The starting design is a 93-residue helical minibinder set against a bacterial ferredoxin.

Target sequence: MQVYKGLNYGGSEWTPKFVASIDPEKCIGCGRCVKVCSQGVLGFGYLDDGEEDRMRASIANKDKCIGCRACGMTCVKKAYSFEPKAV

Starting binder sequence: PLAYIRYVLENNMYPYYTMMGIILYLLFNSRDPEVRRKAERYRNRLMELTRRIEELYNKEEVSERDADRIMDLFMRRHPIMREARDLALRELQ

Computed backbone of the complex, before any changes:
């Protein structure tokens, strides 16, 4: 499977990582990731776990992700997973 | 190499490390002194903001206050990244 590739200043190849998932068990609903995302990728949703509706970050516009990883770096609970993007 | 850089920018594949490489290319290779001056300014601003972010992110214990600061630093970094992208697209045609 082909994925997008990057090139650093020294000419080495690397694989940029894009938002893949948010672990709802780790997320506390703080909203930092939604605020920090410059591309409108993230929003809020509710868990349907049968006990109480709990607001959590959700991926609303996955195709807008640019791979900057700011959402993961501001997440205290480390709820984010990132993956290469298929071409 | 210029075709690759254009491809990255046009497909929104410009995380910090890639964008810094493009900025340095402009700084050292552009024949327009104004472009070199802007590239140097973007490099300095982005490097300082990123250094602060990495200091906070790499702490053994990242507090909620630290996360607030990381968020604020990214909010400052994003418009600079956008301006640098726009400059690069104009200059690397």
């Amino acid at each position: 499977m082909q994925v997008y590739k990057g090139l650093n200043y020294g000419g080495s190849e690397w694989t940029p990582k894009f938002v893949a998932s948010i672990d709802p068990e780790k997320c506390i609903g703080c909203g930092r990731c939604v605020k920090v995302c410059s591309q409108g990728v993230l929003g809020f949703g509710y868990l349907d776990d049968g006990e109480e509706d709990r607001m959590r970050a959700s991926i609303a516009n996955k195709d807008k992700c640019i791979g900057c990883r700011a959402c993961g770096m501001t997440c205290v609970k480390k709820a984010y997973s990132f993956e290469p993007k298929a071409v | 190499p210029l075709a690759y850089i254009r491809y990255v920018l046009e497909n929104n594949m410009y995380p910090y490390y890639t964008m810094m490489g493009i900025i340095l290319y402009l700084l050292f290779n552009s024949r327009d002194p104004e472009v070199r001056r802007k590239a140097e300014r973007y490099r300095n601003r982005l490097m300082e903001l990123t250094r602060r972010i990495e200091e906070l992110y790499n702490k053994e214990e990242v507090s909620e206050r630290d996360a607030d600061r990381i968020m604020d630093l990214f909010m400052r970094r994003h418009p600079i990244m956008r301006e640098a992208r726009d400059l690069a697209l104009r200059e690397l045609q």

The binder's fourth helix lies along the target's R32, V36, M73 and T74. Its first two helices and the loop between them meet another patch, around the target's Y4, L7, Y9, W14 and I66. All structures and binding effects here come from evaluating computer models of the interface, and none has been measured.

## Round 1: M71N

The binder's M71, in the fourth helix, rests against the target's R32, K35 and V36. Does M71N affect binding?

Prediction: It seems to, and binding improves.

The asparagine still touches V36 and hydrogen-bonds to the target's T74 and the backbone of R32. A short amide probably satisfies polar groups that methionine could only cover. The swap is kept.

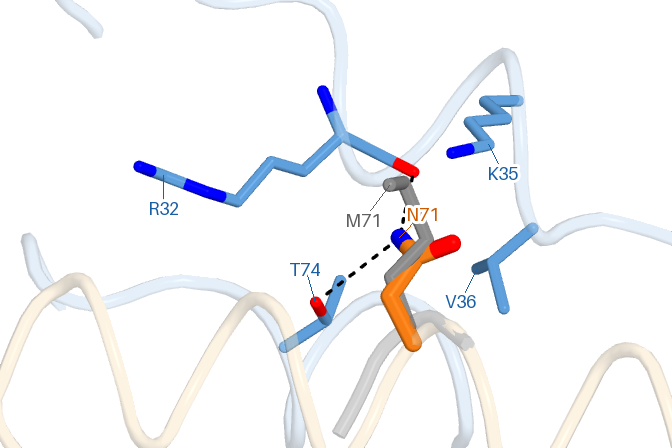
M71N beside the target's R32, K35, V36 and T74, with the old side chain gray, the new one orange and target residues blue. In every panel, a dashed line is a polar contact in that particular model; the text goes by what most predictions agree on, which may be fewer bonds.

## Round 2: V8P

The binder's V8, in the first helix, touches the target's Y4. A colleague thinks V8P binds more poorly than the best design so far. Do you agree?

Prediction: No, binding is comparable.

Proline keeps the contact, perhaps because it too is compact and nonpolar. The binder's Y4 loses its hydrogen bonds at no evident cost. V8 stays.

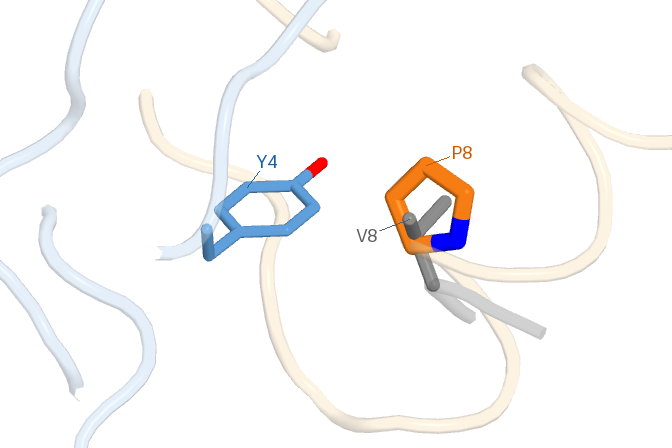
V8P with the target's Y4.

## Round 3: S63T

The binder's S63, in a loop, only grazes the target's V76. Does the binder do better with S63T?

Prediction: No, about the same.

Threonine is just as peripheral, so its extra methyl group likely has little to press against. S63 stays.

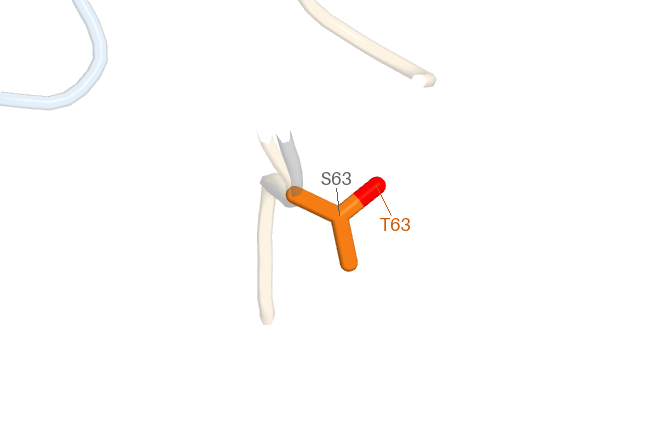
S63T, with no target residue near enough to draw.

## Round 4: H78T

The binder's H78, in the fourth helix, hydrogen-bonds to the backbone of the target's V36 and leans on S38. Is H78T stronger, weaker or unchanged?

Prediction: Much weaker.

The variant has no reliable modelled placement. Threonine can form hydrogen bonds, but may be too short to reach that backbone. H78 stays.

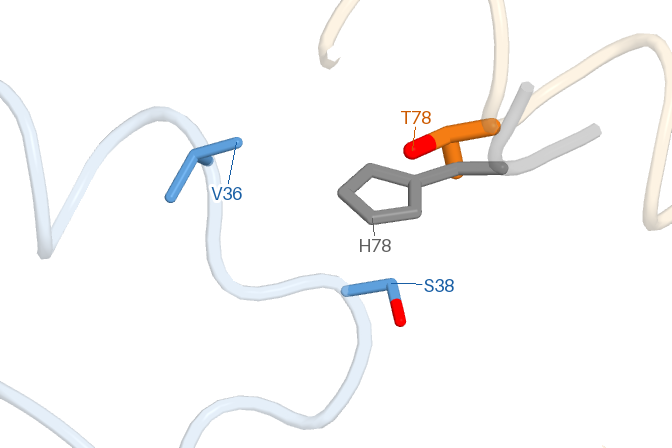
H78T with the target's V36 and S38.

## Round 5: F28L

The binder's F28, in the second helix, lies against the target's Y9. Does F28L make a difference?

Prediction: It seems to, and binding weakens sharply.

Leucine makes no lasting target contact, and the binder shifts. The larger aromatic ring may be needed to reach Y9 or to brace the binder's own helices. F28 stays.

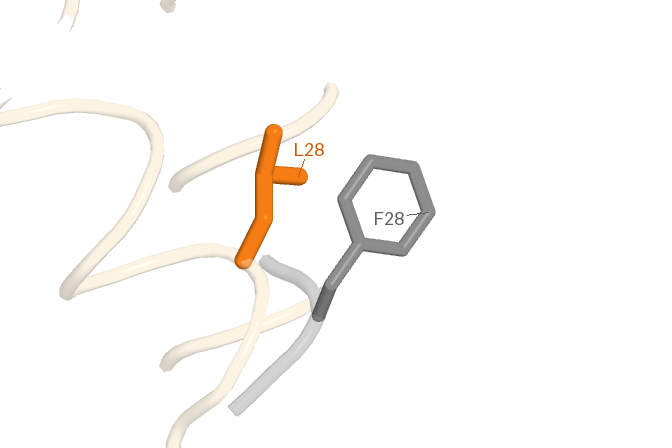
F28L, with the old binder laid onto the new pose and no target residue near enough to draw.

## Round 6: I53E/D68L

The binder's I53, in the third helix, touches the target's M73, while its D68, in the fourth, forms a salt bridge with the target's R32. Would you expect I53E/D68L to bind more poorly?

Prediction: Yes, far more poorly.

No convincing arrangement emerges. One swap puts a charge beside a greasy methionine and the other removes a charge from beside an arginine, so either could be responsible. Neither is kept.

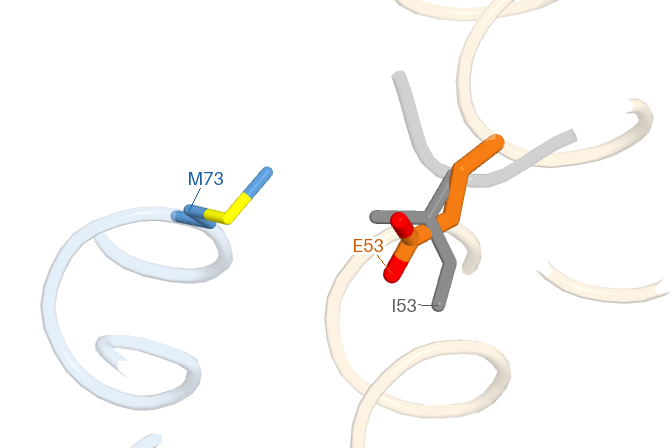
I53E near the target's M73, with the variant laid onto the earlier design's pose.

## Round 7: G21W

The binder's G21, in the second helix, scarcely reaches the target's Y9. Is binding better with G21W?

Prediction: No, worse.

Tryptophan spreads over the target's L7, Y9, G10 and G11, but the binder's first helix loses contacts with the target's Y4 and L7. The bulky ring may gain its surface by unseating its neighbors. The swap is dropped.

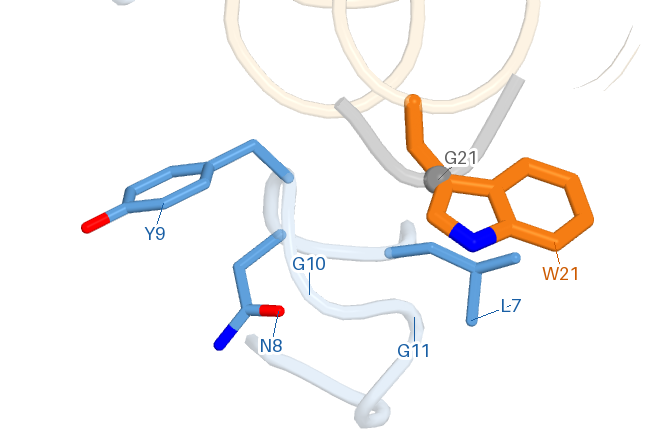
G21W with the target's L7, N8, Y9, G10 and G11.

## Round 8: P15H/E64D

The binder's loop residue P15 nestles against the target's W14, P16, I66 and G67. Its E64, in the fourth helix, touches the target's V76 and forms a salt bridge with R32. Where does P15H/E64D belong: stronger, weaker or no change?

Prediction: Weaker.

Histidine touches the target's W14, G67 and C68 and hydrogen-bonds to the G67 backbone, but leaves P16 and I66. Aspartate keeps the salt bridge and loses V76. Poorer packing at either site could explain the result. Both swaps are dropped.

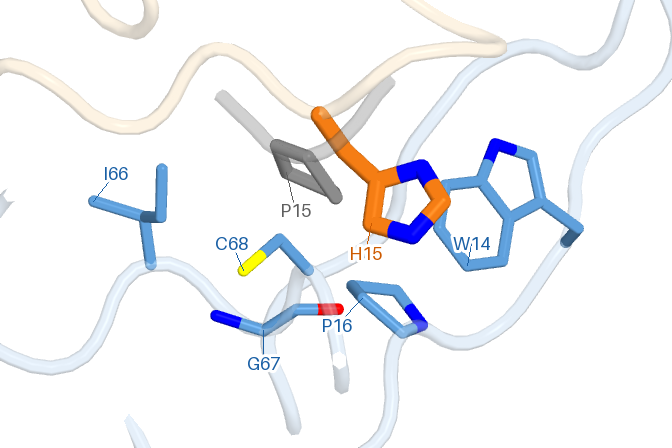
P15H with the target's W14, P16, I66, G67 and C68.

## Round 9: M13D

The binder's loop residue M13 touches the target's Y4 and K85, and its backbone hydrogen-bonds to that tyrosine. Does M13D alter binding?

Prediction: It appears to, and binding weakens.

Aspartate finds no steady partner, even in the lysine. A short, charged side chain is probably a poor substitute for methionine's long nonpolar one. M13 stays.

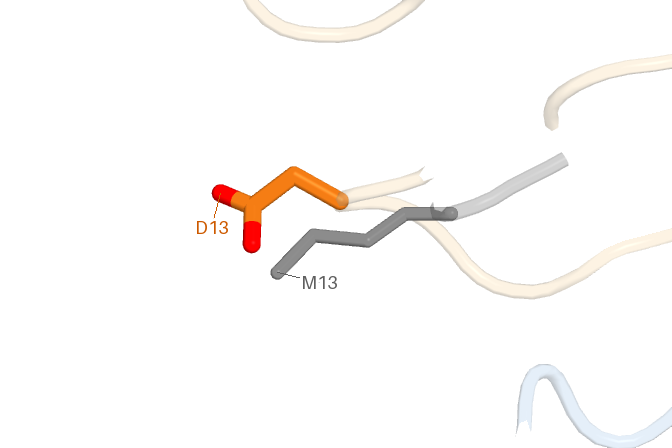
M13D, with the old binder laid onto the new pose and no target residue near enough to draw.

## Round 10: M13W/N71D

The binder's M13 lies against the target's Y4 and K85, and its N71 hydrogen-bonds to the target's T74 and R32 backbone. Suppose a colleague expects M13W/N71D to bind more poorly. Would you agree?

Prediction: Yes, binding is much poorer.

The model cannot place this variant with confidence. Tryptophan may crowd the loop, and aspartate lacks asparagine's hydrogen-bond donor, but the two effects cannot be separated. Neither swap is kept.

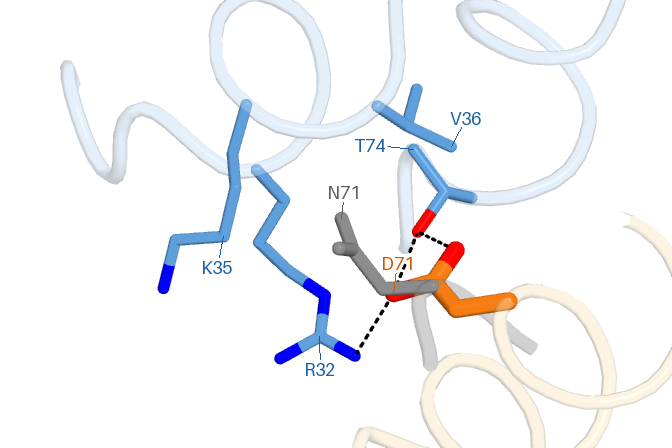
N71D with the target's R32, K35, V36 and T74.

## Round 11: V8H/P15I

The binder's V8 touches the target's Y4, and its P15 sits among the target's W14, P16, I66 and G67. Does V8H/P15I improve binding?

Prediction: No, it is far worse.

The binder moves, leaving histidine without a stable contact and isoleucine just brushing the target's Y4 and K5. Losing proline may loosen the loop, though V8H could share the blame. Both are dropped.

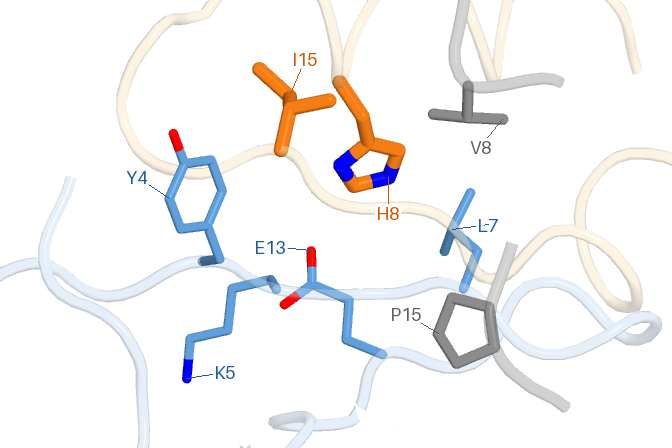
P15I and V8H near the target's Y4, K5, L7 and E13, with the old binder laid onto the new pose.

## Round 12: E64I

The binder's E64 pairs with the target's R32 and rests on V76. Would you sort E64I as stronger, weaker or unchanged?

Prediction: Weaker, by a wide margin.

No dependable pose is found. Isoleucine might suit the valine, but cannot form the salt bridge, which is the likely loss. E64 stays.

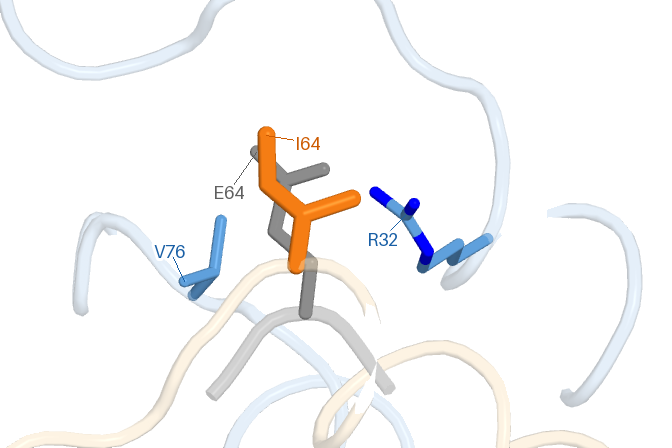
E64I with the target's R32 and V76.

## Round 13: P15K

The binder's P15 fits against the target's W14, P16, I66 and G67. Does P15K on its own affect binding?

Prediction: It seems to, and binding falls steeply.

The binder settles differently, with lysine touching the target's I66 and hydrogen-bonding to S38. As rounds 8 and 11 also allow, proline's rigid ring may shape the loop for this patch. P15 stays.

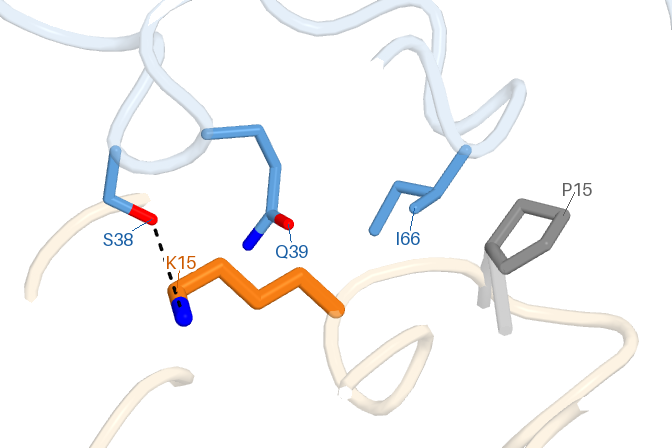
P15K near the target's S38, Q39 and I66, with the old binder laid onto the new pose.

## Round 14: E64Q

The binder's E64 contacts the target's V76 and forms a salt bridge with R32. Is it true that E64Q binds more poorly than the best design so far?

Prediction: Yes, much more poorly.

The placement again becomes uncertain. Glutamine has nearly glutamate's shape without its charge, which points to charge as the requirement. That fits round 8, where the variant carrying aspartate suffers less. E64 stays.

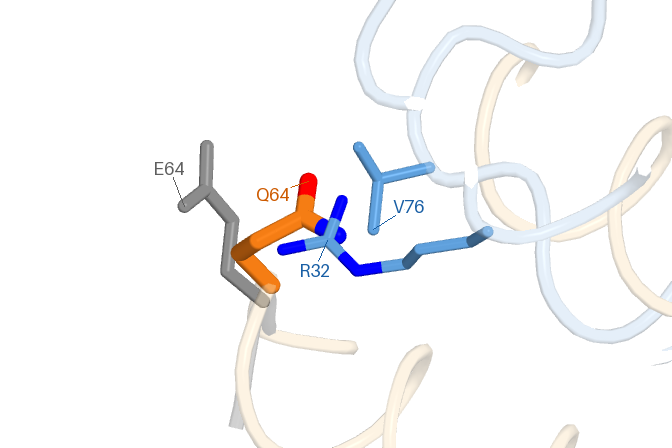
E64Q near the target's R32 and V76, with the variant laid onto the earlier design's pose.

## Round 15: Y17E

The binder's Y17, in the second helix, lies against the target's W14. Does the binder do better with Y17E?

Prediction: Yes, better.

Glutamate still touches W14 and adds a salt bridge to the target's R69. It plausibly serves both neighbors, offering its carbon stem to the ring and its charge to the arginine. Y17E joins M71N in the best design so far.

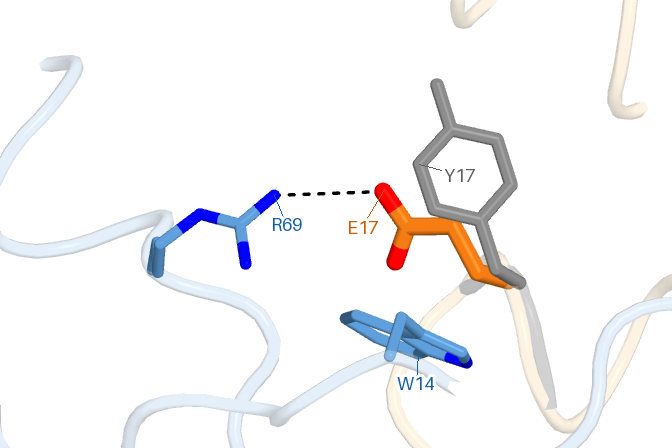
Y17E with the target's W14 and R69.

## Round 16: G21S/L24R

In the binder's second helix, G21 hardly meets the target's Y9, while L24 rests on it. Is G21S/L24R stronger, weaker or unchanged?

Prediction: Stronger.

Serine touches the target's L7 and N8 and hydrogen-bonds to the L7 backbone, apparently fitting where tryptophan was too large. Arginine keeps the contact with the target's Y9, which the binder's M20 and R43 now also reach. Neither swap can be credited alone, and both are kept.

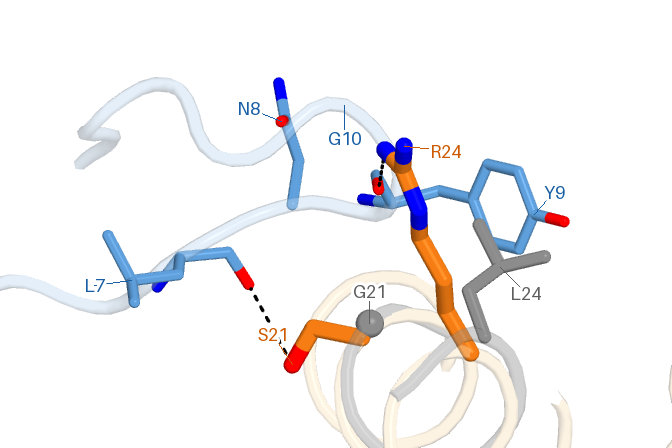
G21S and L24R with the target's L7, N8, Y9 and G10.

## Round 17: N11H/E17Y

The backbone of the binder's N11, in the first helix, hydrogen-bonds to the target's K85. Its E17 now touches the target's N8 and W14, with no steady bridge to R69. Does N11H/E17Y affect binding?

Prediction: It seems to, and binding weakens greatly.

The binder shifts, and histidine meets the target's Q39, I66 and K64 backbone instead. Tyrosine retains N8 and W14. Undoing round 15 may cost something, but N11H could contribute too. Neither is kept.

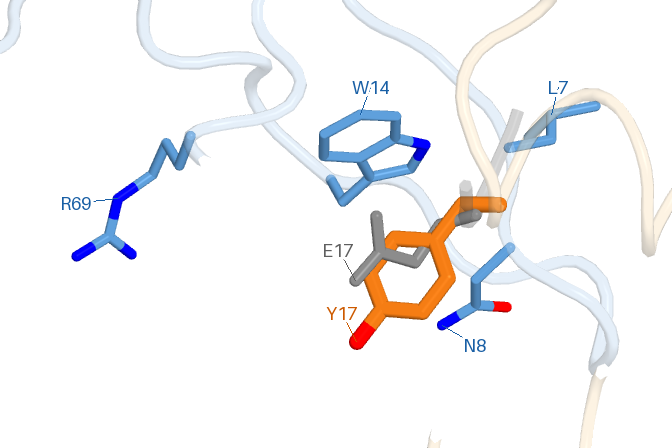
E17Y with the target's L7, N8, W14 and R69.

## Round 18: M13P

The binder's M13 now touches the target's Y4, F18 and K85, with a backbone hydrogen bond to Y4. A colleague suspects M13P binds more poorly. What is your view?

Prediction: Your colleague's suspicion holds, and the drop is large.

Proline keeps only F18, and the binder's N11 loses its bond to the target's K85. Proline lacks methionine's reach and has no backbone NH, and it may also reshape the loop. M13 stays.

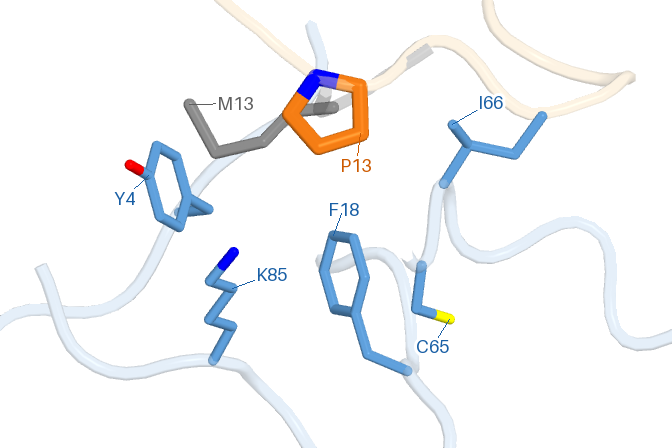
M13P with the target's Y4, F18, C65, I66 and K85.

## What this target wants

The best design overall comes from round 16 and carries Y17E/G21S/L24R/M71N. It is predicted to bind far better than the start, with a confidently modelled interface.

Final binder sequence: PLAYIRYVLENNMYPYETMMSIIRYLLFNSRDPEVRRKAERYRNRLMELTRRIEELYNKEEVSERDADRINDLFMRRHPIMREARDLALRELQ

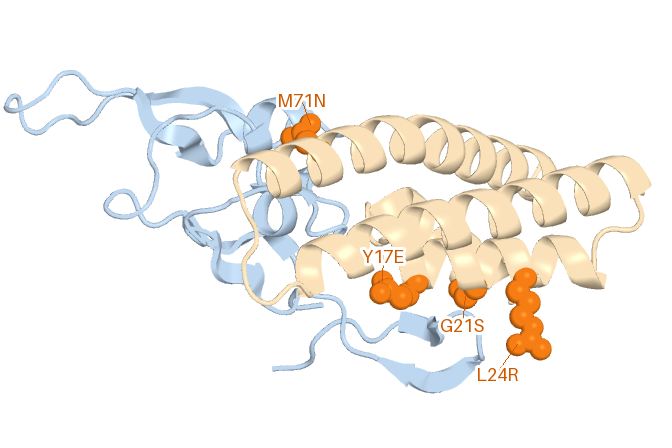
The whole final complex, with the target pale blue, the binder pale orange and side chains that differ from the start as orange spheres.

Along the binder's fourth helix, the predictions favor well-placed polar groups: glutamate at 64 facing the target's R32, asparagine at 71 bonding to T74 and the R32 backbone, and histidine at 78 reaching the V36 backbone. The binder's D68 also pairs with R32, and its I53, Y57, I70 and F74 cover the target's M73, though none of these is tested alone.

At the other patch, the predictions favor methionine at binder position 13 against the target's Y4, proline at 15 and glutamate at 17 beside W14, and phenylalanine at 28. Around the target's L7 to Y9, they favor a small serine at 21 together with arginine at 24. Binder positions 8 and 63 tolerate proline and threonine, respectively, without a predicted gain.

The models argue against neutralizing the binder's E64, replacing M13 or P15, trading H78 or F28 for something smaller, and putting bulk at 21. A new contact seems to help only when the rest of the interface stays seated.